# Side-chain replacements in a nanobody against a Bacillaceae lipoprotein

The site on the small peptidoglycan-associated lipoprotein from Bacillaceae posed a mixed chemical problem. Its helices and neighbouring strands and loops presented tyrosines and aliphatic side chains among acids and lysines, so a binder had to cover nonpolar surface while accommodating the charges around it.

Target sequence: MKSLSFVFVATFLFLTASCNPVNDSDQLELNKDIKQVVFFSDDENYKQEASYYDAIIELKKEYPAEFDKIVVISAANANRYYDLFKVKQFPAILVVHQDQVLANVNGNVTKDQIIEPLSAVLNNE

Starting nanobody (VHH) sequence: QLQLVESGGGLVQAGGSMRLSCAASRNFEDYVLGWHRQAPGKQRELVAKILLDWKNYADSVKGRFTISRDNTKNTVYLQMNSLKVEDTAVYYCAALEPSDEELYWGQGTQVTVSS

Modelled complex:
């Protein structure tokens, strides 16, 4: 048996050992290869989030790939993600890439106050 | 102005399935659509909502209920599987036109799950 076979076996084992099990309790599936939109929603009255919905509809026309993969999180579950996203005020919409928050719009804002900062980071700057 | 009419409710045994329908009087493609429910003595709660292709569910129904829509029929659906007695409620269809902030409600349909 050539020594090369042992080297391949050891490399294979180390690669598998570095894989951390998925944390099923997070239920957050971010794709690090793209900029992802994350929307924190808690308004059952809909109207208090209308500017966010209006912005999402318009932004999807310009950035369909990012908005096809939008992640929506209930504000009731947002505390689980506080260390990652630092969101304290709802509703909120973020753009995330490689675990870094590139944009964060939250609270009572107009449609344009959402579109302008999100467009700025989605244009691949 | 938008009229919403729910149908499909009724009596079902626990573990069973039921599909609710909500027909709109005009096109609602750019609306936020949702299903809410109100059990006796409880406040109305969100069950599911849909905007464009994304869907959101209450934790209590996740994995059992599916919201969908057919824009050619101006209809939104709630497919309810693995029904439990606790799902007994009046179910309401809702639609929000975001640009005008107009929120519309249907009159509701009763779902009763018997053990």
């Amino acid at each position: 048996m050539k020594s090369l076979s042992f080297v391949f076996v050891a490399t294979f084992l180390f690669l598998t050992a570095s894989c951390n099990p998925v944390n099923d309790s997070d239920q957050l599936e971010l794709n690090k290869d793209i900029k992802q939109v994350v929307f924190f929603s808690d308004d059952e009255n809909y109207k208090q989030e209308a500017s966010y919905y209006d912005a999402i509809i318009e932004l999807k026309k310009e950035y369909p790939a990012e908005f096809d993969k939008i992640v929506v999180i209930s504000a009731a579950n947002a505390n689980r993600y506080y260390d990652l996203f630092k969101v304290k005020q709802f509703p909120a919409i973020l753009v995330v890439h490689q675990d870094q928050v590139l944009a964060n719009v939250n609270g009572n804002v107009t449609k344009d106050q959402i579109i302008e900062p999100l467009s700025a980071v989605l244009n691949n700057e | 102005q938008l009229q919403l009419v729910e149908s499909g409710g009724g009596l079902v045994q626990a573990g069973g399935s039921m599909r609710l329908s909500c027909a709109a009087s005009r096109n609602f493609e750019d609306y936020v659509l949702g299903w809410h429910r109100q059990a006796p003595g409880k406040q109305r709660e969100l069950v599911a909502k849909i905007l464009l292709d994304w869907k959101n569910y209450a934790d209590s129904v996740k994995g059992r209920f599916t919201i969908s829509r057919d824009n050619t029929k101006n209809t939104v659906y709630l497919q309810m599987n693995s029904l439990k007695v606790e799902d007994t409620a009046v179910y309401y269809c809702a639609a929000l036109e975001p640009s005008d902030e107009e929120l519309y409600w249907g009159q509701g349909t009763q779902v009763t799950v018997s053990s």

All structures and binding outcomes here were computational predictions, and none came from an assay. Numbering ran sequentially along each chain, without an antibody numbering scheme. Every replacement was in the binder, and each variant was compared with the working design, the best one up to that point.

## 1. Trp54Ile

Trp54Ile, in CDR2, came out ahead in the prediction. The tryptophan had lain against target Phe39, Tyr53 and Val72, whereas isoleucine met target Ile70, and binder Asp59 gained a hydrogen bond to target Asn77. The smaller side chain may have let the loop settle more comfortably. This variant became the working design.

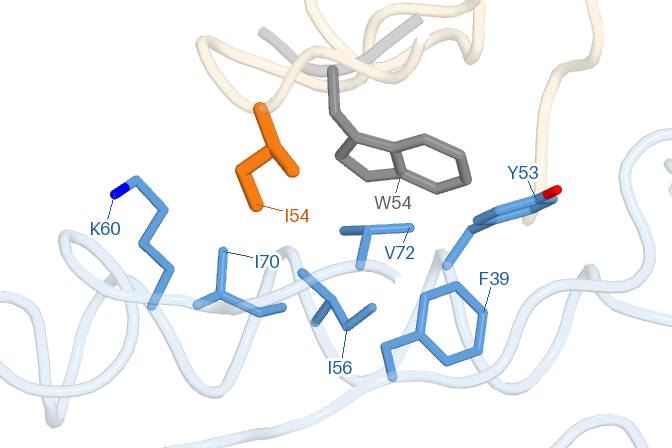
Trp54Ile is shown with the old side chain in gray, the new in orange, and target Phe39, Tyr53, Ile56, Lys60, Ile70 and Val72 in blue. Dashes in these pictures mark polar contacts in a single prediction; a bond that most other predictions lack is treated as absent in the text.

## 2. Leu96Thr

With Leu96Thr in CDR3, the modelled interface deteriorated. Leucine had spanned target Tyr46, Lys47, Ala50 and Tyr53, but threonine reached only Tyr46. A short, polar side chain probably left too much of this helical surface uncovered, and leucine stayed.

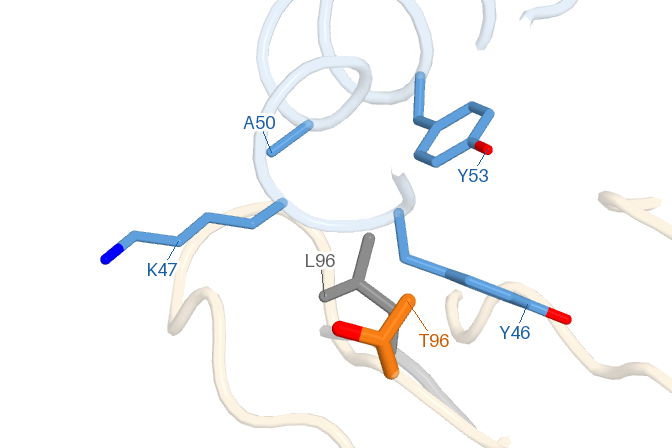
Leu96Thr is shown with target Tyr46, Lys47, Ala50 and Tyr53.

## 3. Leu51Thr and Asp53Arg

The CDR2 pair Leu51Thr and Asp53Arg fell far behind in the prediction. Threonine kept leucine's contacts with target Tyr53 and Ile57 but lost Ile56. The aspartate had formed a salt bridge with target Lys60 while lying near target Asp68; arginine reversed this, pairing with Asp68 and bringing a positive charge close to Lys60. Either reduced nonpolar contact or the charge reversal could have been responsible, and neither replacement was kept.

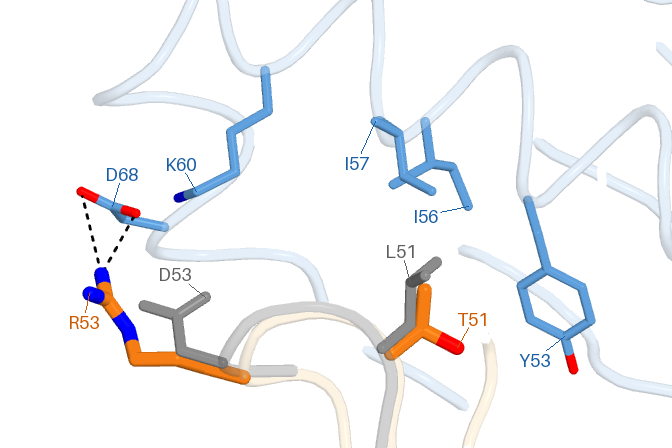
Leu51Thr and Asp53Arg appear with target Tyr53, Ile56, Ile57, Lys60 and Asp68.

## 4. Val32Met and Lys49Thr

Val32Met in CDR1 and Lys49Thr in CDR2 left the prediction about level. Methionine touched target Tyr46 and Tyr53, as valine had. Threonine stayed against target Tyr46 but gave up lysine's hydrogen bonds to target Ser41 and Tyr53. The contacts did not explain why that loss was tolerated. The working design was unchanged.

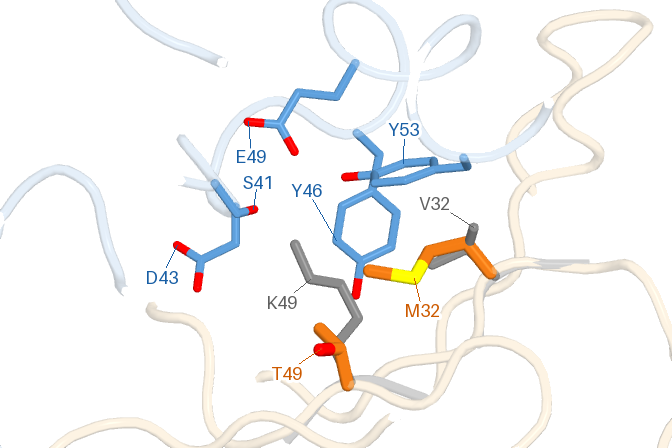
Val32Met and Lys49Thr appear with target Ser41, Asp43, Tyr46, Glu49 and Tyr53.

## 5. Asp53Pro and Ile54Trp

Combining Asp53Pro with Ile54Trp in CDR2 was expected to hurt greatly. Proline rested against target Asp68 and Ile70 but could not keep the salt bridge to Lys60. Tryptophan regained target Phe39, Tyr53 and Val72, while binder Leu52 lost target Ile57 and Lys60. Tryptophan had already compared poorly with isoleucine, and proline may have added loop strain to the loss of charge pairing. Both were dropped.

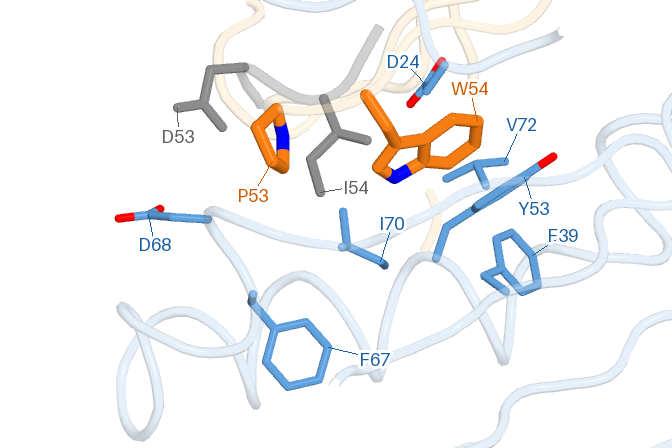
Asp53Pro and Ile54Trp are drawn among target residues including Phe39, Tyr53, Asp68, Ile70 and Val72.

## 6. Leu33Asn and Gly34Ala

The modelled interface deteriorated with Leu33Asn and Gly34Ala in CDR1. Both original residues had only grazed target Tyr46; alanine still did, while asparagine made no lasting contact. Binder Ala94 lost target Tyr46, although binder Lys49 gained a salt bridge to target Asp43. Such marginal contacts suggested a cost within the nanobody's own packing, and the pair was set aside.

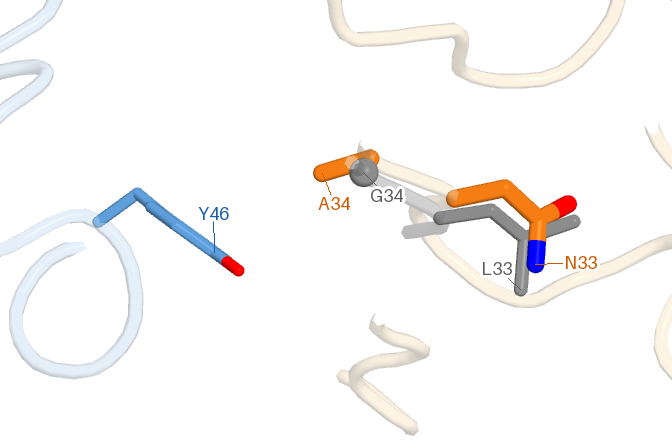
Leu33Asn and Gly34Ala are shown with target Tyr46.

## 7. Gly34Trp and Pro98Phe

Gly34Trp in CDR1 with Pro98Phe in CDR3 came out far behind in the prediction. Tryptophan made fuller contact with target Tyr46 than glycine had, but binder Val32, Lys49 and Ala94 all lost that ring. Phenylalanine kept proline's contacts with target Tyr53 and Asp54 and exchanged Ala50 for Ile57. The added bulk may have displaced neighbours or reshaped CDR3. Neither was carried forward.

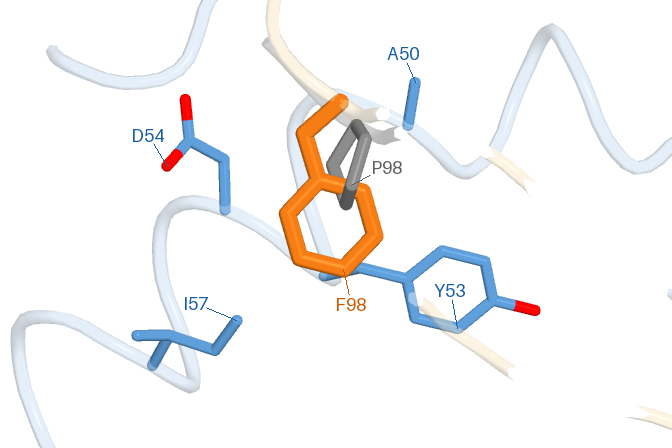
Pro98Phe appears with target Ala50, Tyr53, Asp54 and Ile57.

## 8. Asp30Tyr and Asn56Leu

The modelled interface improved with Asp30Tyr in CDR1 and Asn56Leu in CDR2. Tyrosine lay against target Ile57, which aspartate had scarcely reached. Leucine kept asparagine's contact with target Val72 and extended along the strand to Ser74. Binder Lys49 gained a hydrogen bond to the backbone of target Asp42, though it and binder Ala94 lost target Tyr46. Better nonpolar coverage was a plausible cause, and both replacements entered the working design without their effects being separated.

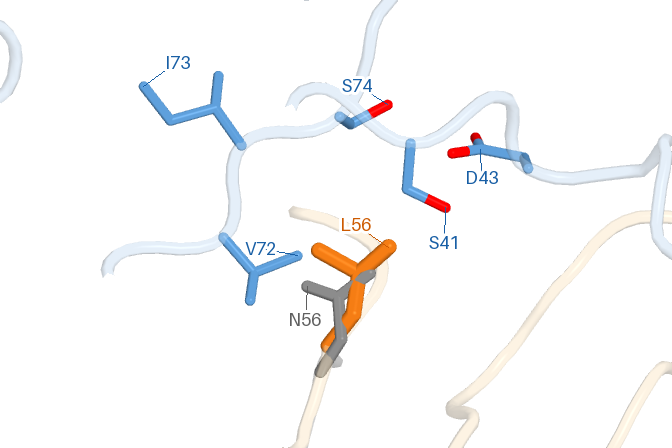
Asn56Leu is drawn with target Ser41, Asp43, Val72, Ile73 and Ser74.

## 9. Leu103His

Leu103His, in CDR3, was expected to hurt. Leucine had touched target Tyr46 and Lys47, and histidine retained only Tyr46. The losses spread: binder Val32 left target Tyr46, binder Leu96 left target Lys47, and binder Leu46 lost a backbone hydrogen bond to target Glu44. The rigid, polar ring perhaps fitted less well than an aliphatic chain, and leucine was retained.

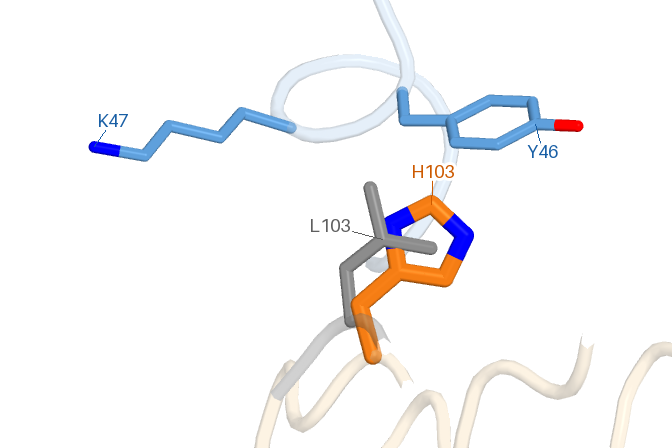
Leu103His is shown beside target Tyr46 and Lys47.

## 10. Asp53Tyr and Pro98Lys

With Asp53Tyr in CDR2 and Pro98Lys in CDR3, the modelled interface deteriorated sharply. The new tyrosine touched target Lys60, Phe67, Asp68 and Ile70 and hydrogen-bonded to the Phe67 backbone, but the salt bridge to Lys60 was gone. The new lysine kept target Asp54 while losing target Tyr53, which binder Leu96 also lost. The added contacts apparently could not offset these losses, and the variant was discarded.

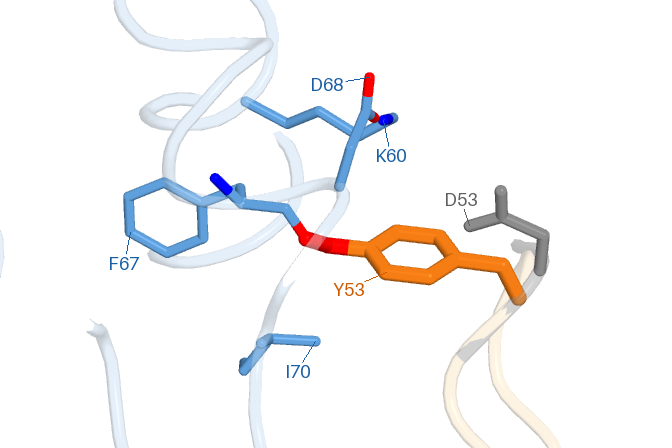
Asp53Tyr appears with target Lys60, Phe67, Asp68 and Ile70.

## 11. Leu96Phe and Ser99Arg

Two CDR3 replacements, Leu96Phe and Ser99Arg, were together expected to help. Phenylalanine met the same target residues as leucine, Tyr46, Lys47, Ala50 and Tyr53, now with a broader aromatic face. Arginine formed a salt bridge with target Asp54, which serine had only brushed. Binder Leu103 lost target Lys47. Fuller packing, the new charge pair or both could have supplied the gain, and both replacements joined the working design.

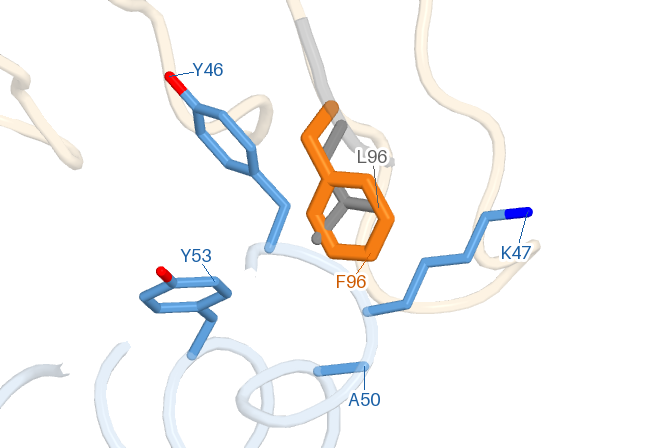
Leu96Phe is shown with target Tyr46, Lys47, Ala50 and Tyr53.

## 12. Glu101Tyr

Glu101Tyr in CDR3 made no appreciable difference to the prediction. Tyrosine added target Lys47 to glutamate's contact with Ala50, while binder Pro98 lost target Asp54. These changes may have cancelled, or the position may have mattered little. Glutamate stayed.

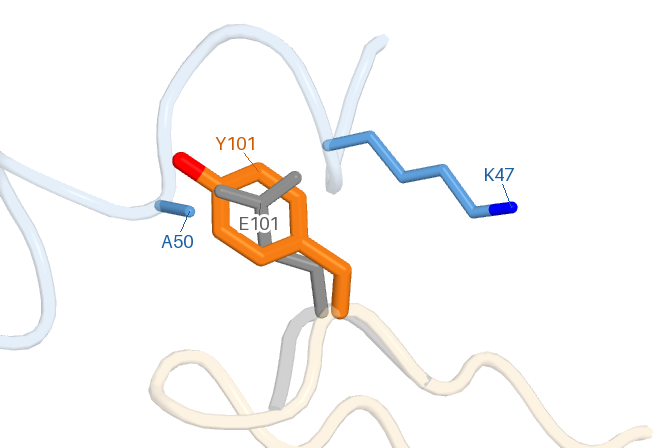
Glu101Tyr is drawn beside target Lys47 and Ala50.

## 13. Tyr30Lys

The CDR1 replacement Tyr30Lys came out about even in the prediction. Lysine kept the contact with target Ile57, presumably through its methylene chain, and lost tyrosine's contact with target Lys61. An aromatic ring therefore seemed unnecessary here, although the working design kept tyrosine.

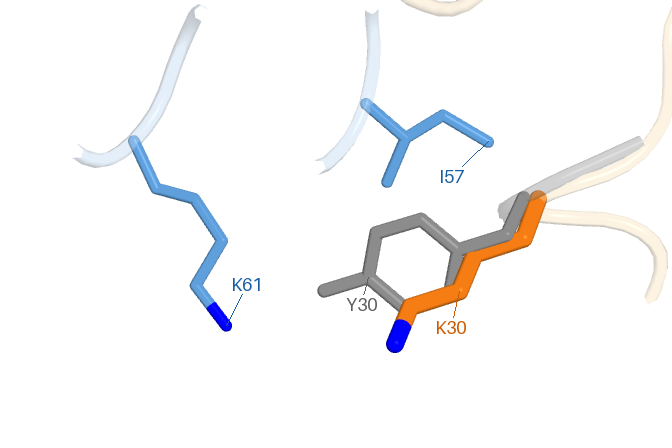
Tyr30Lys appears with target Ile57 and Lys61.

## 14. Leu51Ser and Pro98Tyr

Leu51Ser in CDR2 and Pro98Tyr in CDR3 were expected to hurt severely. Serine held target Tyr53 but lost leucine's reach to Ile56 and Ile57. The new tyrosine added target Ile57 to proline's contacts, yet binder Phe96 lost target Tyr53 and binder Leu52 lost target Lys60. A ring supplied from CDR3 apparently could not replace the aliphatic cover removed from CDR2. Neither was kept.

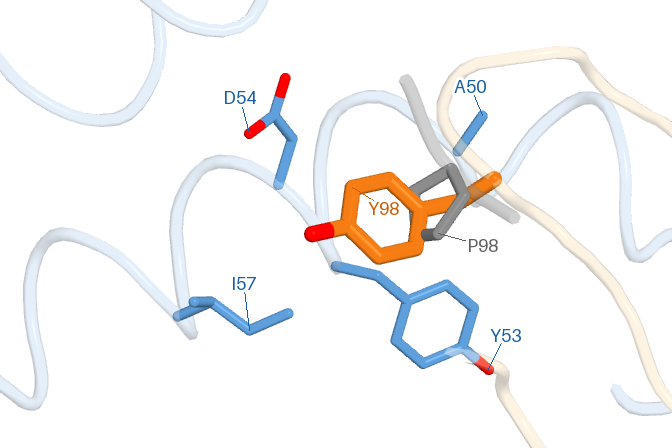
Pro98Tyr is shown with target Ala50, Tyr53, Asp54 and Ile57.

## 15. Tyr30Glu and Lys55Trp

The prediction held roughly steady with Tyr30Glu in CDR1 and Lys55Trp in CDR2. Glutamate kept target Ile57 and formed a salt bridge with target Lys61, although binder Arg99 now also lay near that positive charge. Tryptophan, like the lysine before it, only skimmed target Val72. Both positions appeared permissive, and the working design stood.

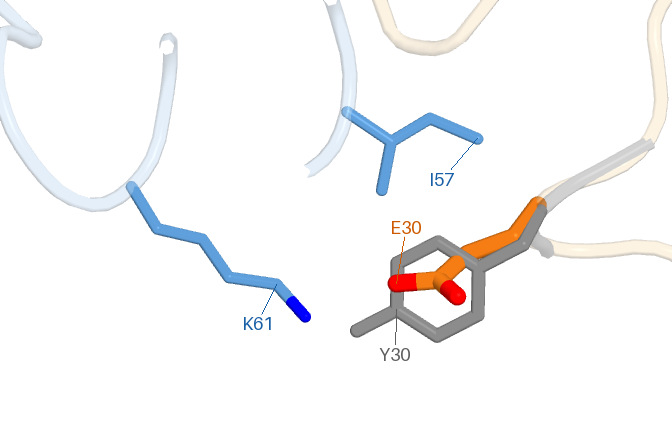
Tyr30Glu is drawn with target Ile57 and Lys61.

## 16. Lys49Arg and Leu103Arg

Lys49Arg in CDR2 with Leu103Arg in CDR3 was expected neither to help nor to hurt. Binder Arg49 kept lysine's links to target Ser41, Glu49 and Tyr53 but lost the Asp42 backbone, and binder Arg103 still lay along target Tyr46. Both arginines paired with target Asp43. However, binder Val32 and His36 lost target Tyr46, possibly offsetting the new salt bridges. The pair was not adopted.

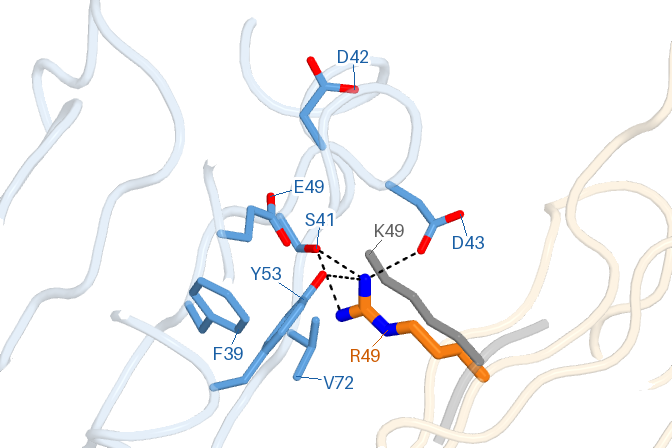
Lys49Arg appears among target residues including Ser41, Asp42, Asp43, Glu49 and Tyr53.

## 17. Glu101Ser

Glu101Ser in CDR3 left the modelled interface about as favorable as before. Serine gave up the contact with target Ala50 and only brushed target Lys47. Since both a larger and a smaller residue had been neutral, this position probably contributed little. Glutamate again remained.

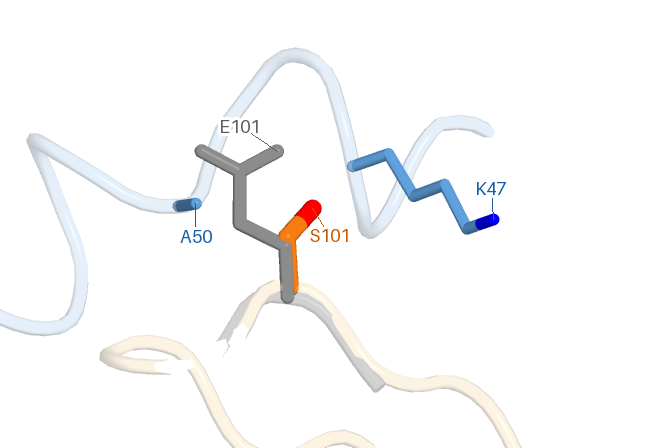
Glu101Ser is shown with target Lys47 and Ala50.

## 18. Gly34Ile and Phe96Val

Gly34Ile in CDR1 and Phe96Val in CDR3 came out behind in the prediction. Neither new side chain held a stable contact, so phenylalanine's coverage of target Tyr46, Lys47, Ala50 and Tyr53 disappeared. Binder Val32 and His36 also lost target Tyr46. Valine was probably too short, like threonine earlier, though isoleucine in place of glycine may have shared the cost. Both were dropped.

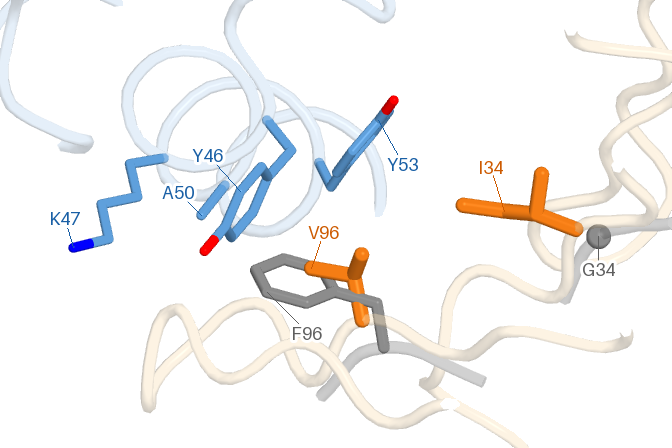
Gly34Ile and Phe96Val appear with target Tyr46, Lys47, Ala50 and Tyr53.

## 19. Val32Gln and Leu51Trp

With Val32Gln in CDR1 and Leu51Trp in CDR2, the modelled interface deteriorated greatly. Glutamine kept valine's contacts and added a hydrogen bond to the backbone of target Tyr46. Tryptophan touched target Tyr53 and Ile57 but missed Ile56, and binder Lys49 lost its hydrogen bonds to target Asp42 and Tyr53. Alongside the threonine and serine variants, this suggested that leucine's shape mattered more than bulk. Neither replacement was kept.

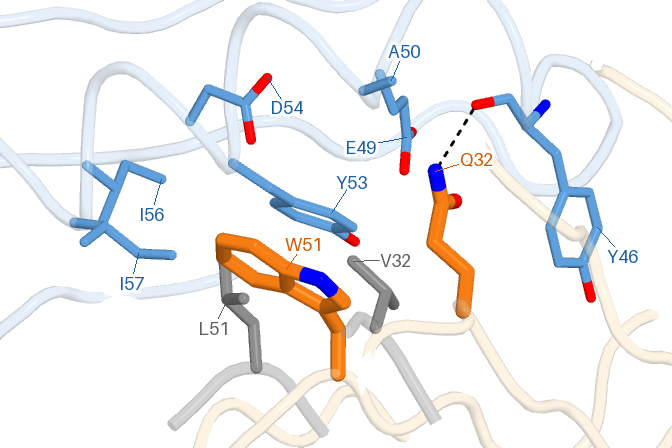
Val32Gln and Leu51Trp are drawn among target residues including Tyr46, Tyr53, Ile56 and Ile57.

## The final design

Variant 11 was the best overall, carrying Asp30Tyr, Trp54Ile, Asn56Leu, Leu96Phe and Ser99Arg. It came out far ahead of the start in the prediction, with a confidently modelled interface.

Final sequence: QLQLVESGGGLVQAGGSMRLSCAASRNFEYYVLGWHRQAPGKQRELVAKILLDIKLYADSVKGRFTISRDNTKNTVYLQMNSLKVEDTAVYYCAAFEPRDEELYWGQGTQVTVSS

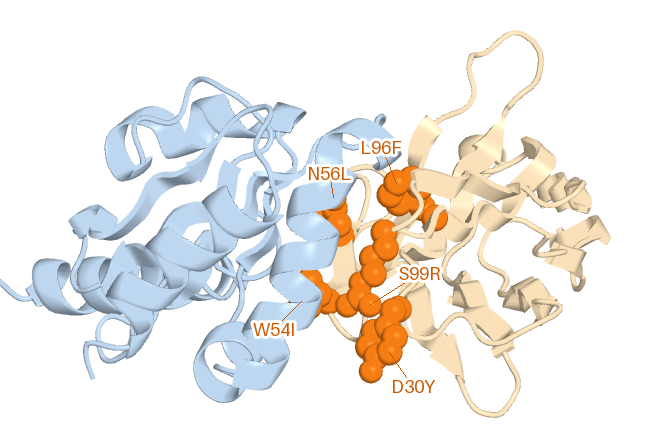
The final complex is shown with the target in pale blue, the binder in pale orange, and side chains differing from the start as orange spheres.

## What the predictions favored

The predictions favored well-fitted nonpolar cover over the target's helical face, from Tyr46 through Ala50 and Tyr53 to Ile56 and Ile57. Binder position 96 suited a large hydrophobic residue, with phenylalanine in the best design and short, branched residues in poorer ones. Every variant that replaced binder Leu51 or Pro98 fell far behind, as did every one that removed binder Asp53 and its salt bridge to target Lys60. Those replacements always came in pairs, so each residue's importance remained an inference.

Around that core, the binder fared better with isoleucine than tryptophan at 54, and with leucine than histidine at 103. Binder Leu56 against the target strand and binder Arg99 opposite target Asp54 each belonged to a favorable pair. Binder positions 30 and 101 accepted varied chemistry, as 49 and 55 did within paired variants.

The predictions argued against enlarging binder Gly34, again on paired evidence, and against adding bulk simply to gain contacts. They favored keeping the close fit over the target's tyrosines and isoleucines, with complementary charges facing target Lys60 and Asp54.